# Antibody variants against Pseudonocardia S-adenosylmethionine decarboxylase

The target was S-adenosylmethionine decarboxylase proenzyme from Pseudonocardia.

Target sequence: MHVLADVTDVADPACFDPAFLVDAFHDALREAGTTVRRTLVEEFTPHGTSVMVVLAESHASLHTWPERRTMLIDAFTCGPVSPLPVVEKFAAKLGDCRVEVTRVDRGSGGPEH

Starting Fv, with heavy (H:) and light (L:) chains each numbered sequentially: VH: QVQLQESGPGLVKPSETLSLTCTVSGFSVRFGGWHWVRQAPGKGLEWLGVIYGNGKSKYNTPFTSRLTISVDTSKNQFSLKLSSVTAADTAVYYCARNGELYISHWGQGTLVTVSS VL: EIVLTQSPDFQSVTPKEKVTITCRASQSVGDLLHWYQQKPDQSPKLLIKHADELVSGIPSRFSGSGSGTDFTLTINSLEAEDAATYYCQQSFSGLWTFGQGTKLEIK

In silico complex, binder last:
Amino acid sequence: MHVLADVTDVADPACFDPAFLVDAFHDALREAGTTVRRTLVEEFTPHGTSVMVVLAESHASLHTWPERRTMLIDAFTCGPVSPLPVVEKFAAKLGDCRVEVTRVDRGSGGPEH
Amino acid sequence: QVQLQESGPGLVKPSETLSLTCTVSGFSVRFGGWHWVRQAPGKGLEWLGVIYGNGKSKYNTPFTSRLTISVDTSKNQFSLKLSSVTAADTAVYYCARNGELYISHWGQGTLVTVSS
Amino acid sequence: EIVLTQSPDFQSVTPKEKVTITCRASQSVGDLLHWYQQKPDQSPKLLIKHADELVSGIPSRFSGSGSGTDFTLTINSLEAEDAATYYCQQSFSGLWTFGQGTKLEIK
């Protein structure tokens, strides 16, 4: 299952601090039952942070646009571990925000068009 | 350049509360992660906890009932309170600043002795 | 709790020798393993971050390697000023831990 999440209207700008973001995202991944293998963090000039995480189950990523009070999450898992709790647990760490989630089935079961 | 300096009493009586303050210069405590680490004489480093500029905190498991870390953005400081101290809490206490999941800056350290 | 076990606890070394220090984690920490140097009566100093990234300003004789559970800090040509205690630290679990330390002394 592949989950795409738009986290918008993040009220507290301190939530975009890279130190907090990386810690909170790792907590969410661990609490969701994923196994983190590797993490890459890039900070962009003038703004934004990207966190790319290799999981035993596949991958997850977080990208931020502080000037738009927006964070984008991509979580994909191949096994029994659902990626949806990653989004829920991470968003809970931000306080006030809006979350929109799109679920995408990959590799089976979906209608052909 | 970022600098951190611990301050507080060097002697605390058993059962009382150990209270320390870290004064930060060159960076705002509103952002980043702010840690306390201690080192008993002749022993290794022990992580106590962290507070982020948004007020979220984490404490090492043995300390969850006794430890409070707080931030004061108006003074650009963060603090530690450790209640019900014993001689086992005698240590050098370091304040420290978070990098990307590591400690990038350390304070000078301050020795706190718990003795009657 | 993730326990970090360093080896050796203590080593007496001759200048110019290659020194290796290991850190073994009780469970995988990915690459979230960092190395610090602490000289007598000084604060710790970061040497290596994320297992193998040398910190700016640290001499190139220091290097780090490993991932998962087994990590190594290497000093390729030991200098007298490298006499210190070295600590590994993990940040994978959200509750950080340090290894017990490895003390290097000069013969």

All structures and binding effects described here, however plausible, were computed rather than measured.

## CDR-H3 and the surrounding loops

Round 1 made the replacements H:E100I/H:L101H. H:Glu100 lay against target Val41, near the like charge of Glu43, while H:Leu101 rested on the target's helical Val22, Asp23 and His26. The pair was predicted to bind better and became the running best. H:Ile100 reached target Pro18, Val22 and Val41, and H:His101 kept the leucine's partners. Exchanging a repelled carboxylate for a hydrophobic side chain probably suited this patch, though neither replacement was tested alone.

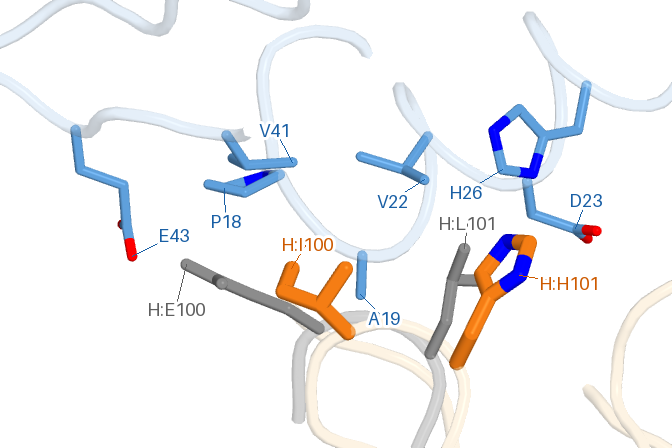
H:E100I/H:L101H near target Pro18, Val22, His26, Val41 and Glu43, with old side chains gray, new ones orange and target residues blue. In every panel, a dashed line is a polar contact in that particular model; only those that persist from model to model count as bonds in the text.

Round 2 combined H:G53S/H:N98D/L:D31N/L:G94E. L:Asp31 formed a salt bridge with target Arg38, whereas H:Gly53 only grazed target Ala14, H:Asn98 Ala19, and L:Gly94 Asp27 and Arg30. The set was predicted to weaken binding greatly. H:Ser53 and L:Asn31 found backbone hydrogen bonds and L:Asp52 took over the bridge to Arg38, but H:Arg30 lost its bridge to target Asp12. New carboxylates near an acidic helix may have been costly.

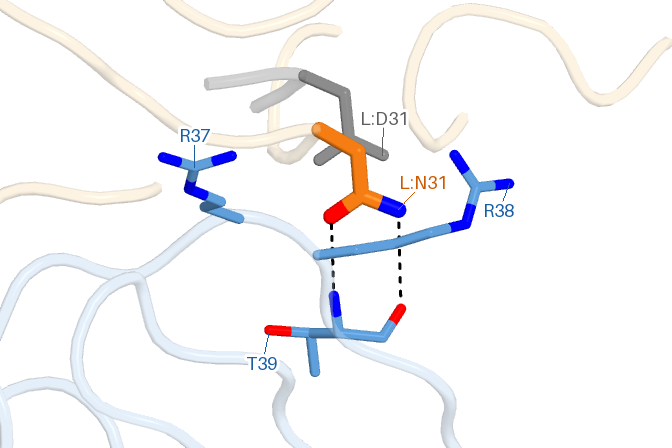
L:D31N beside target Arg37, Arg38 and Thr39.

Round 3 tried H:N54D alone, where the CDR-H2 asparagine leaned on target Phe20. It was predicted to bind far worse, and the complex could not be modelled reliably. A charge was presumably harder to bury against that ring than a neutral amide.

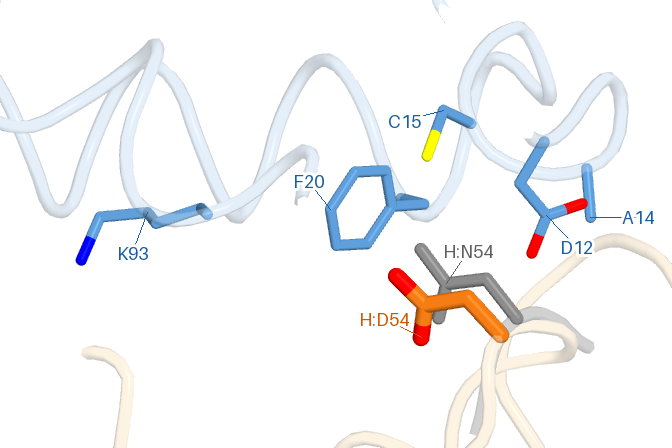
H:N54D laid onto the earlier pose, near target Asp12, Ala14 and Phe20.

In round 4, L:G30N/L:G94I replaced glycines that skimmed the target, the former at Arg37 and the latter at Asp27 and Arg30. The variant was far inferior by the score. L:Asn30 hydrogen-bonded to the target backbone at Val36 and Arg37, and L:Ile94 met target Asp27 and Glu31, but H:Lys58 lost its salt bridge to target Asp23. A greasy side chain among these acids may have disturbed their pairing.

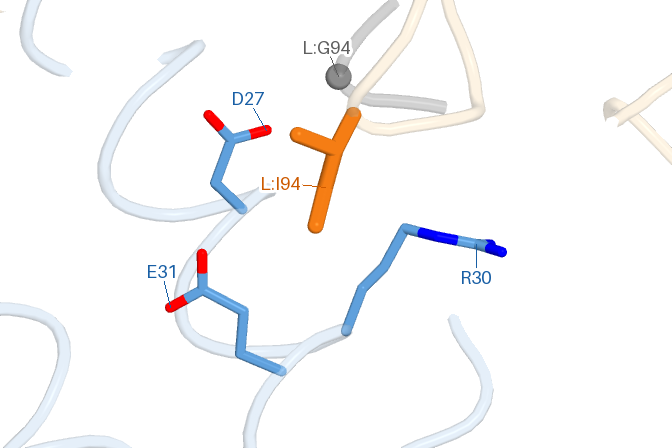
L:G94I beside target Asp27, Arg30 and Glu31.

Round 5, H:R30G/H:N54D, changed the arginine paired with target Asp12 and the asparagine on target Phe20. This was predicted to be severely damaging. No dependable pose emerged, and since H:N54D had done as much alone, the arginine's worth remained unclear.

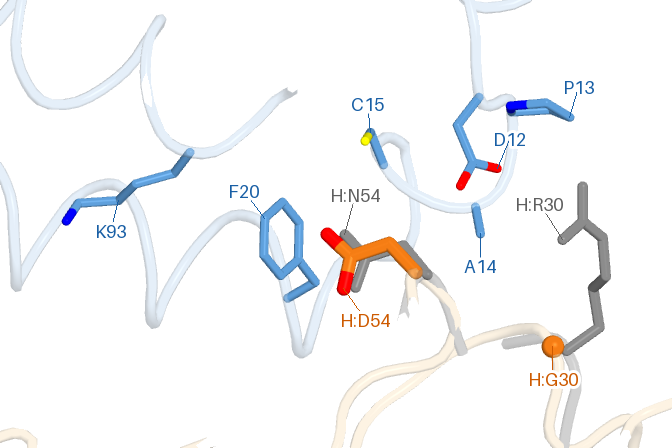
H:R30G/H:N54D superimposed on the earlier pose, near target Asp12, Ala14 and Phe20.

## The helix face and the light-chain rim

Round 6 introduced H:K56Y in CDR-H2, where the lysine touched only target Phe20. The replacement was predicted to strengthen binding and was carried forward. H:Tyr56 kept Phe20, extended to target Ala24 and Lys93, and hydrogen-bonded to Asp27. Its ring apparently covered the helical surface more fully while its hydroxyl satisfied the acid at the edge.

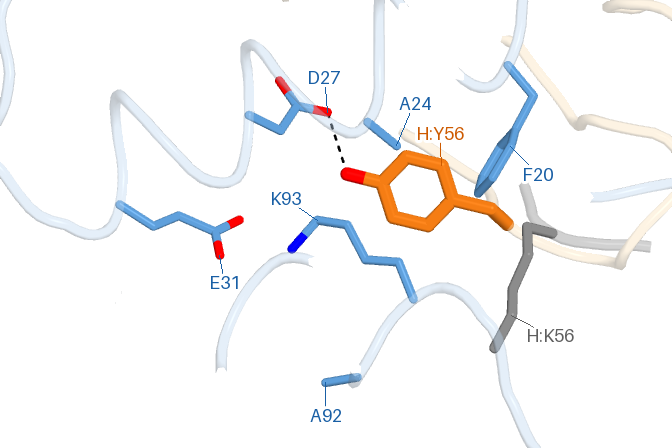
H:K56Y among target Phe20, Ala24, Asp27 and Lys93.

Round 7 brought H:S57T/H:H101L/L:G30V/L:W96Y. Of the old residues, only H:His101 touched the target consistently, at Val22 and His26. Superior by the score, this variant became the running best. The restored H:Leu101 sat on target Val22 and Asp23, L:Val30 reached target Arg37, and L:Ser93 gained a backbone hydrogen bond to target Arg30. H:Thr57 and L:Tyr96 made no lasting contact. Extra nonpolar packing may have helped, but the credit could not be divided.

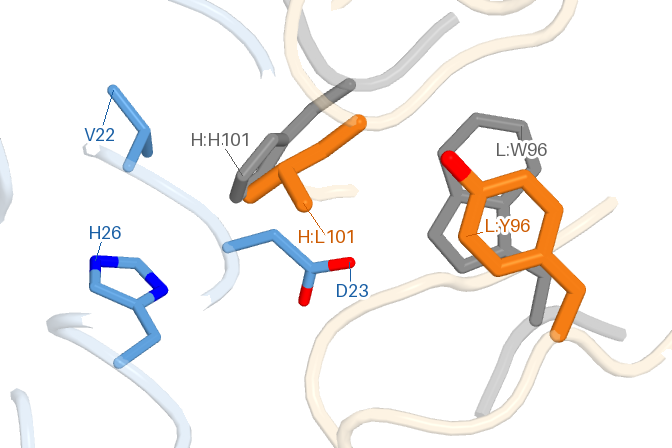
H:H101L/L:W96Y with target Val22, Asp23 and His26.

Round 8 tested H:N98L/L:G94N. H:Asn98 brushed target Ala19, and L:Gly94 brushed target Asp23, Asp27 and Arg30. The pair was predicted to bind much worse. Both new side chains stayed marginal, and L:Ser93 lost its hydrogen bond, which hardly explained so large a drop.

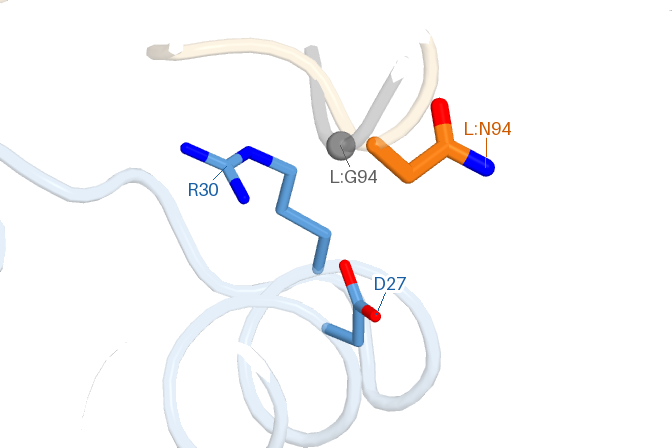
L:G94N near target Asp27 and Arg30.

Round 9, H:Y56K, put lysine back in place of the tyrosine contacting target Phe20, Ala24, Asp27 and Lys93. The reversal was predicted to weaken binding. Only the Phe20 contact survived at this position, supporting the idea that the tyrosine's wider coverage mattered.

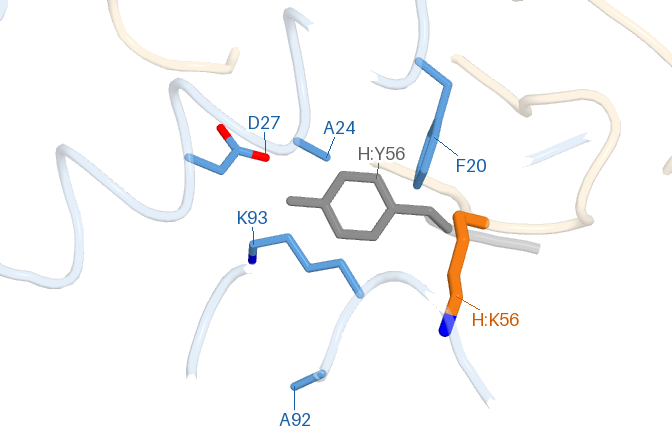
H:Y56K among target Phe20, Ala24, Asp27 and Lys93.

Round 10 made H:G53K/L:V30Y/L:L32K/L:S93K. H:Gly53 and L:Leu32 scarcely reached target Ala14 and His26 respectively, L:Val30 lay on target Arg37, and L:Ser93 bonded to target Arg30. The result was inferior by the score. H:Lys53 paired with target Asp12 while H:Arg30 let go of it. L:Tyr30 stayed on Arg37 and L:Lys32 bonded to that residue's backbone, but L:Lys93 lost the serine's bond. The new polar contacts seemingly did not repay the lost ones.

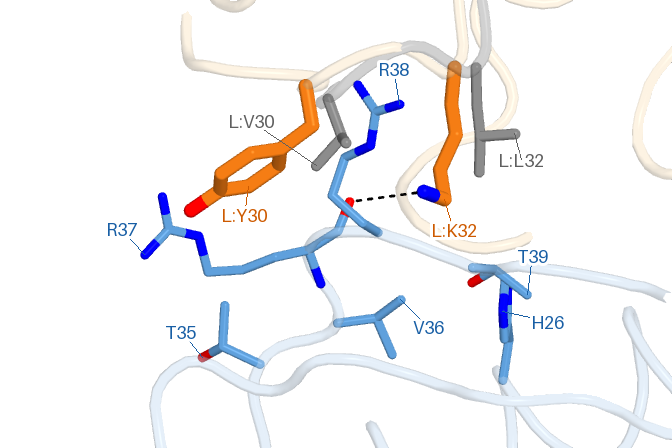
L:V30Y/L:L32K near target His26, Val36, Arg37 and Arg38.

Round 11 applied H:K58N to the lysine that bridged target Asp23 and Asp27. Binding was predicted to weaken sharply. H:Asn58 managed only a hydrogen bond to Asp27, and H:Tyr56 slipped off target Ala24. These acids lie a helical turn apart, and a short neutral amide probably lacked both the reach and the charge to serve them.

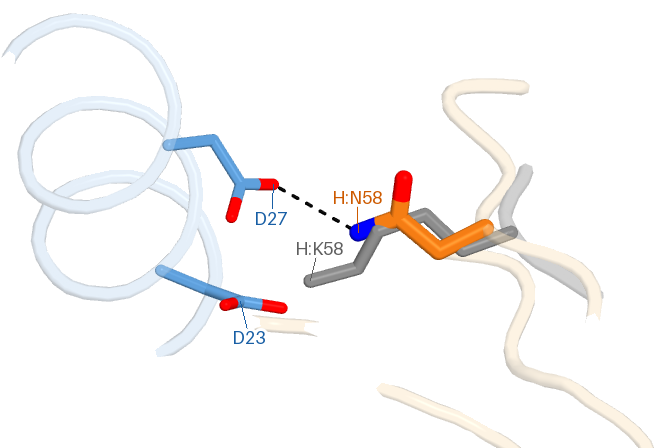
H:K58N facing target Asp23 and Asp27.

## Around target Ala19 and Phe20

Round 12 placed H:G99D in CDR-H3, where the glycine just skirted target Ala19. It was predicted to be tolerated, with no real change, and the running best stood. H:Asp99 remained peripheral, although H:Phe31 picked up target Asp17 and H:Ile100 target Pro18. The position seemed to have room to spare.

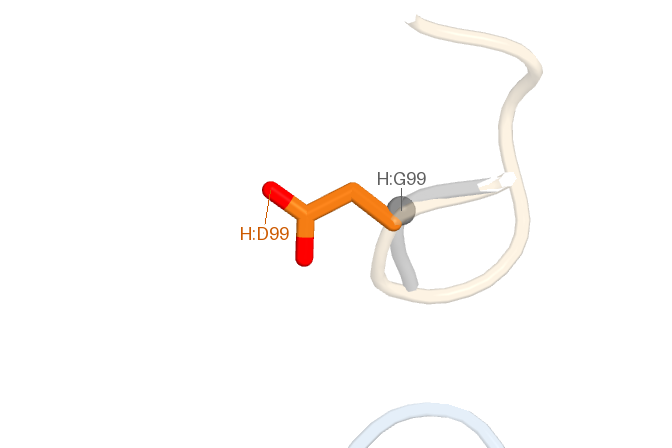
H:G99D, with no target residue near enough to draw.

Round 13 paired H:G99A/L:S93G, changing that same glycine and the serine whose backbone bonded to target Arg30. The variant was predicted to bind about equally well and was not kept. That bond and the H:Arg30 salt bridge disappeared, while H:Phe31 and H:Ile100 gained the same contacts as in round 12. Either the lost interactions were worth little or the gains offset them.

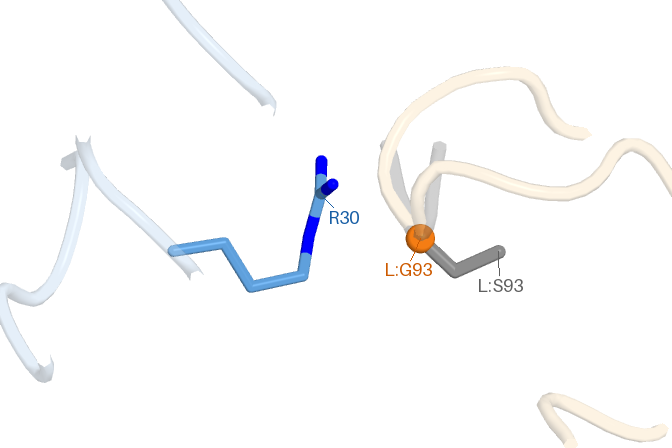
L:S93G beside target Arg30.

Round 14 combined H:F31T/H:Y52L/H:I100F/L:S93I. H:Tyr52 lay against target Phe20 and Asp23 and hydrogen-bonded to the latter; H:Phe31 touched target Ala14, H:Ile100 Val22, and L:Ser93 Arg30. The combination was predicted to be highly damaging and gave no trustworthy pose. Losing the tyrosine was a plausible cause, though the other replacements may have contributed.

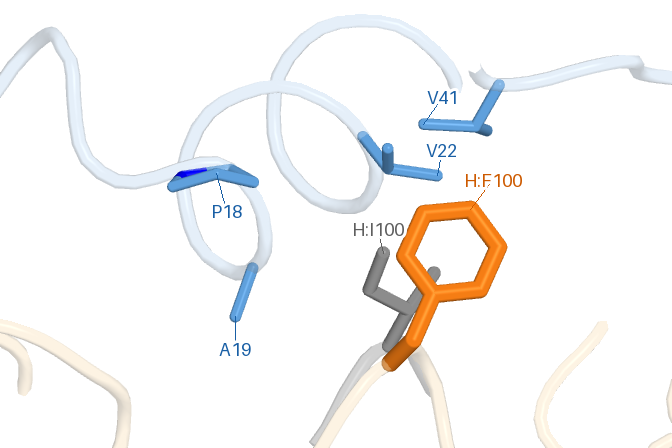
H:I100F laid onto the earlier pose, near target Pro18, Ala19, Val22 and Val41.

In round 15, H:F31E/H:Y52G replaced the ring on target Ala14 and the ring on target Phe20 and Asp23. By the score, it was far inferior. H:Glu31 merely grazed target Asp17, H:Gly52 made no stable contact, and H:Tyr56 and H:Leu101 each lost some packing. The likely costs were a central gap and an acid placed near another acid.

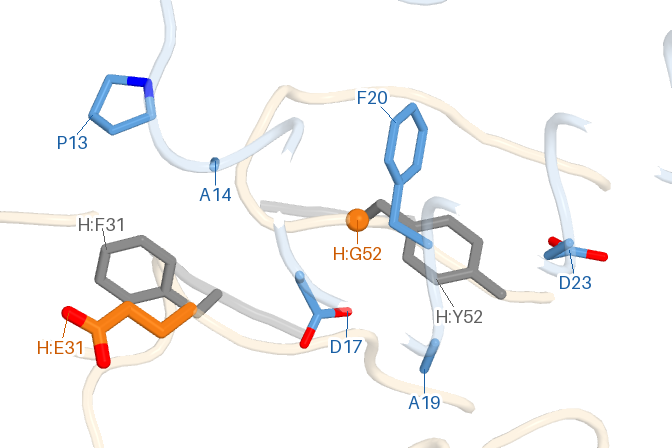
H:F31E/H:Y52G near target Ala14, Asp17, Phe20 and Asp23.

Round 16 tried H:Y52W/H:L101Y, at the tyrosine on target Phe20 and Asp23 and the leucine on target Val22 and Asp23. The pair was predicted to bind worse. Yet H:Trp52 kept the tyrosine's interactions and added target Ala19, and H:Tyr101 hydrogen-bonded to target His26 and the Val22 backbone. The contacts did not account for the decline; the larger rings may have fitted less comfortably.

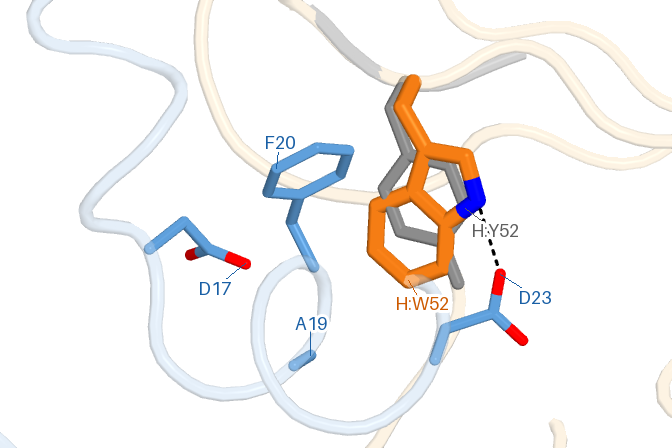
H:Y52W beside target Asp17, Ala19, Phe20 and Asp23.

Round 17 changed only that tyrosine on target Phe20 and Asp23, through H:Y52V. The replacement was predicted to weaken binding drastically, and no pose could be assigned with confidence. Valine presumably could neither span the distance to Phe20 nor offer Asp23 a hydrogen bond.

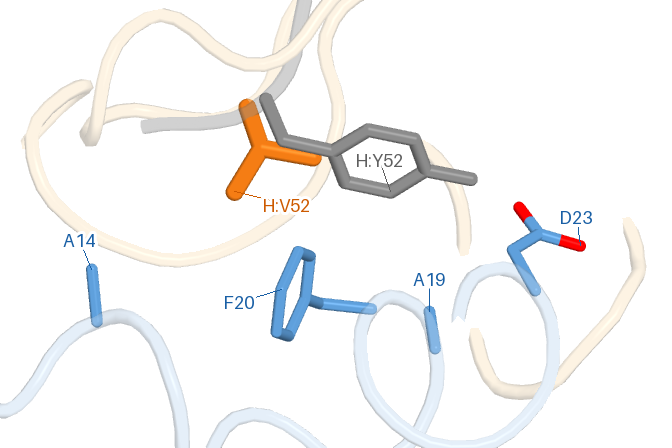
H:Y52V superimposed on the earlier pose, near target Ala19, Phe20 and Asp23.

Round 18 made H:G53Y/H:K58N, at the glycine bordering target Ala14 and the lysine bridging target Asp23 and Asp27. It was predicted to bind far worse. H:Tyr53 settled on target Asp12 and Ala14, but H:Asn58 again held only a hydrogen bond to Asp27. As in round 11, the missing salt bridges probably sufficed to explain the loss.

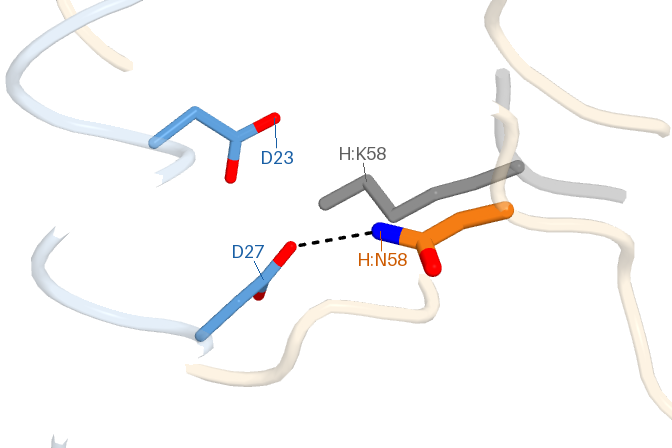
H:K58N opposite target Asp23 and Asp27.

## The whole interface

The best design overall came from round 7. It carried H:K56Y/H:S57T/H:E100I/L:G30V/L:W96Y, had a confidently modelled interface, and was predicted to bind far better than the start.

Final sequence: VH: QVQLQESGPGLVKPSETLSLTCTVSGFSVRFGGWHWVRQAPGKGLEWLGVIYGNGYTKYNTPFTSRLTISVDTSKNQFSLKLSSVTAADTAVYYCARNGILYISHWGQGTLVTVSS VL: EIVLTQSPDFQSVTPKEKVTITCRASQSVVDLLHWYQQKPDQSPKLLIKHADELVSGIPSRFSGSGSGTDFTLTINSLEAEDAATYYCQQSFSGLYTFGQGTKLEIK

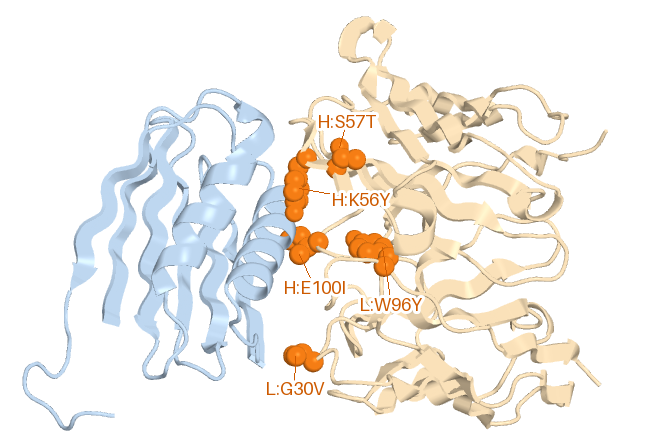
The final complex, with the target pale blue, the binder pale orange and side chains that differ from the start as orange spheres.

The predictions favored a binder that covered the target helix from Phe20 to Asp27 with CDR-H2. Single replacements supported four positions: H:Tyr52 and H:Tyr56, each offering a ring for Phe20 and a hydrogen bond for an aspartate; a neutral H:Asn54 beside Phe20; and a long, positive H:Lys58 between Asp23 and Asp27. On evidence from combined replacements only, they also favored aliphatic H:Ile100 and H:Leu101 over target Val22, and L:Val30 against target Arg37. H:Gly99 could give way to alanine or aspartate.

They disfavored an acid in place of H:Asn54, a short neutral residue for H:Lys58, and any nonaromatic substitute tried for H:Tyr52. Every variant altering H:Gly53, H:Asn98 or L:Gly94 also fared worse, though always alongside other replacements. Added hydrogen bonds at the rim did not reliably improve predicted binding, and preserving the rings and the charge pairing on the helix appeared to matter more.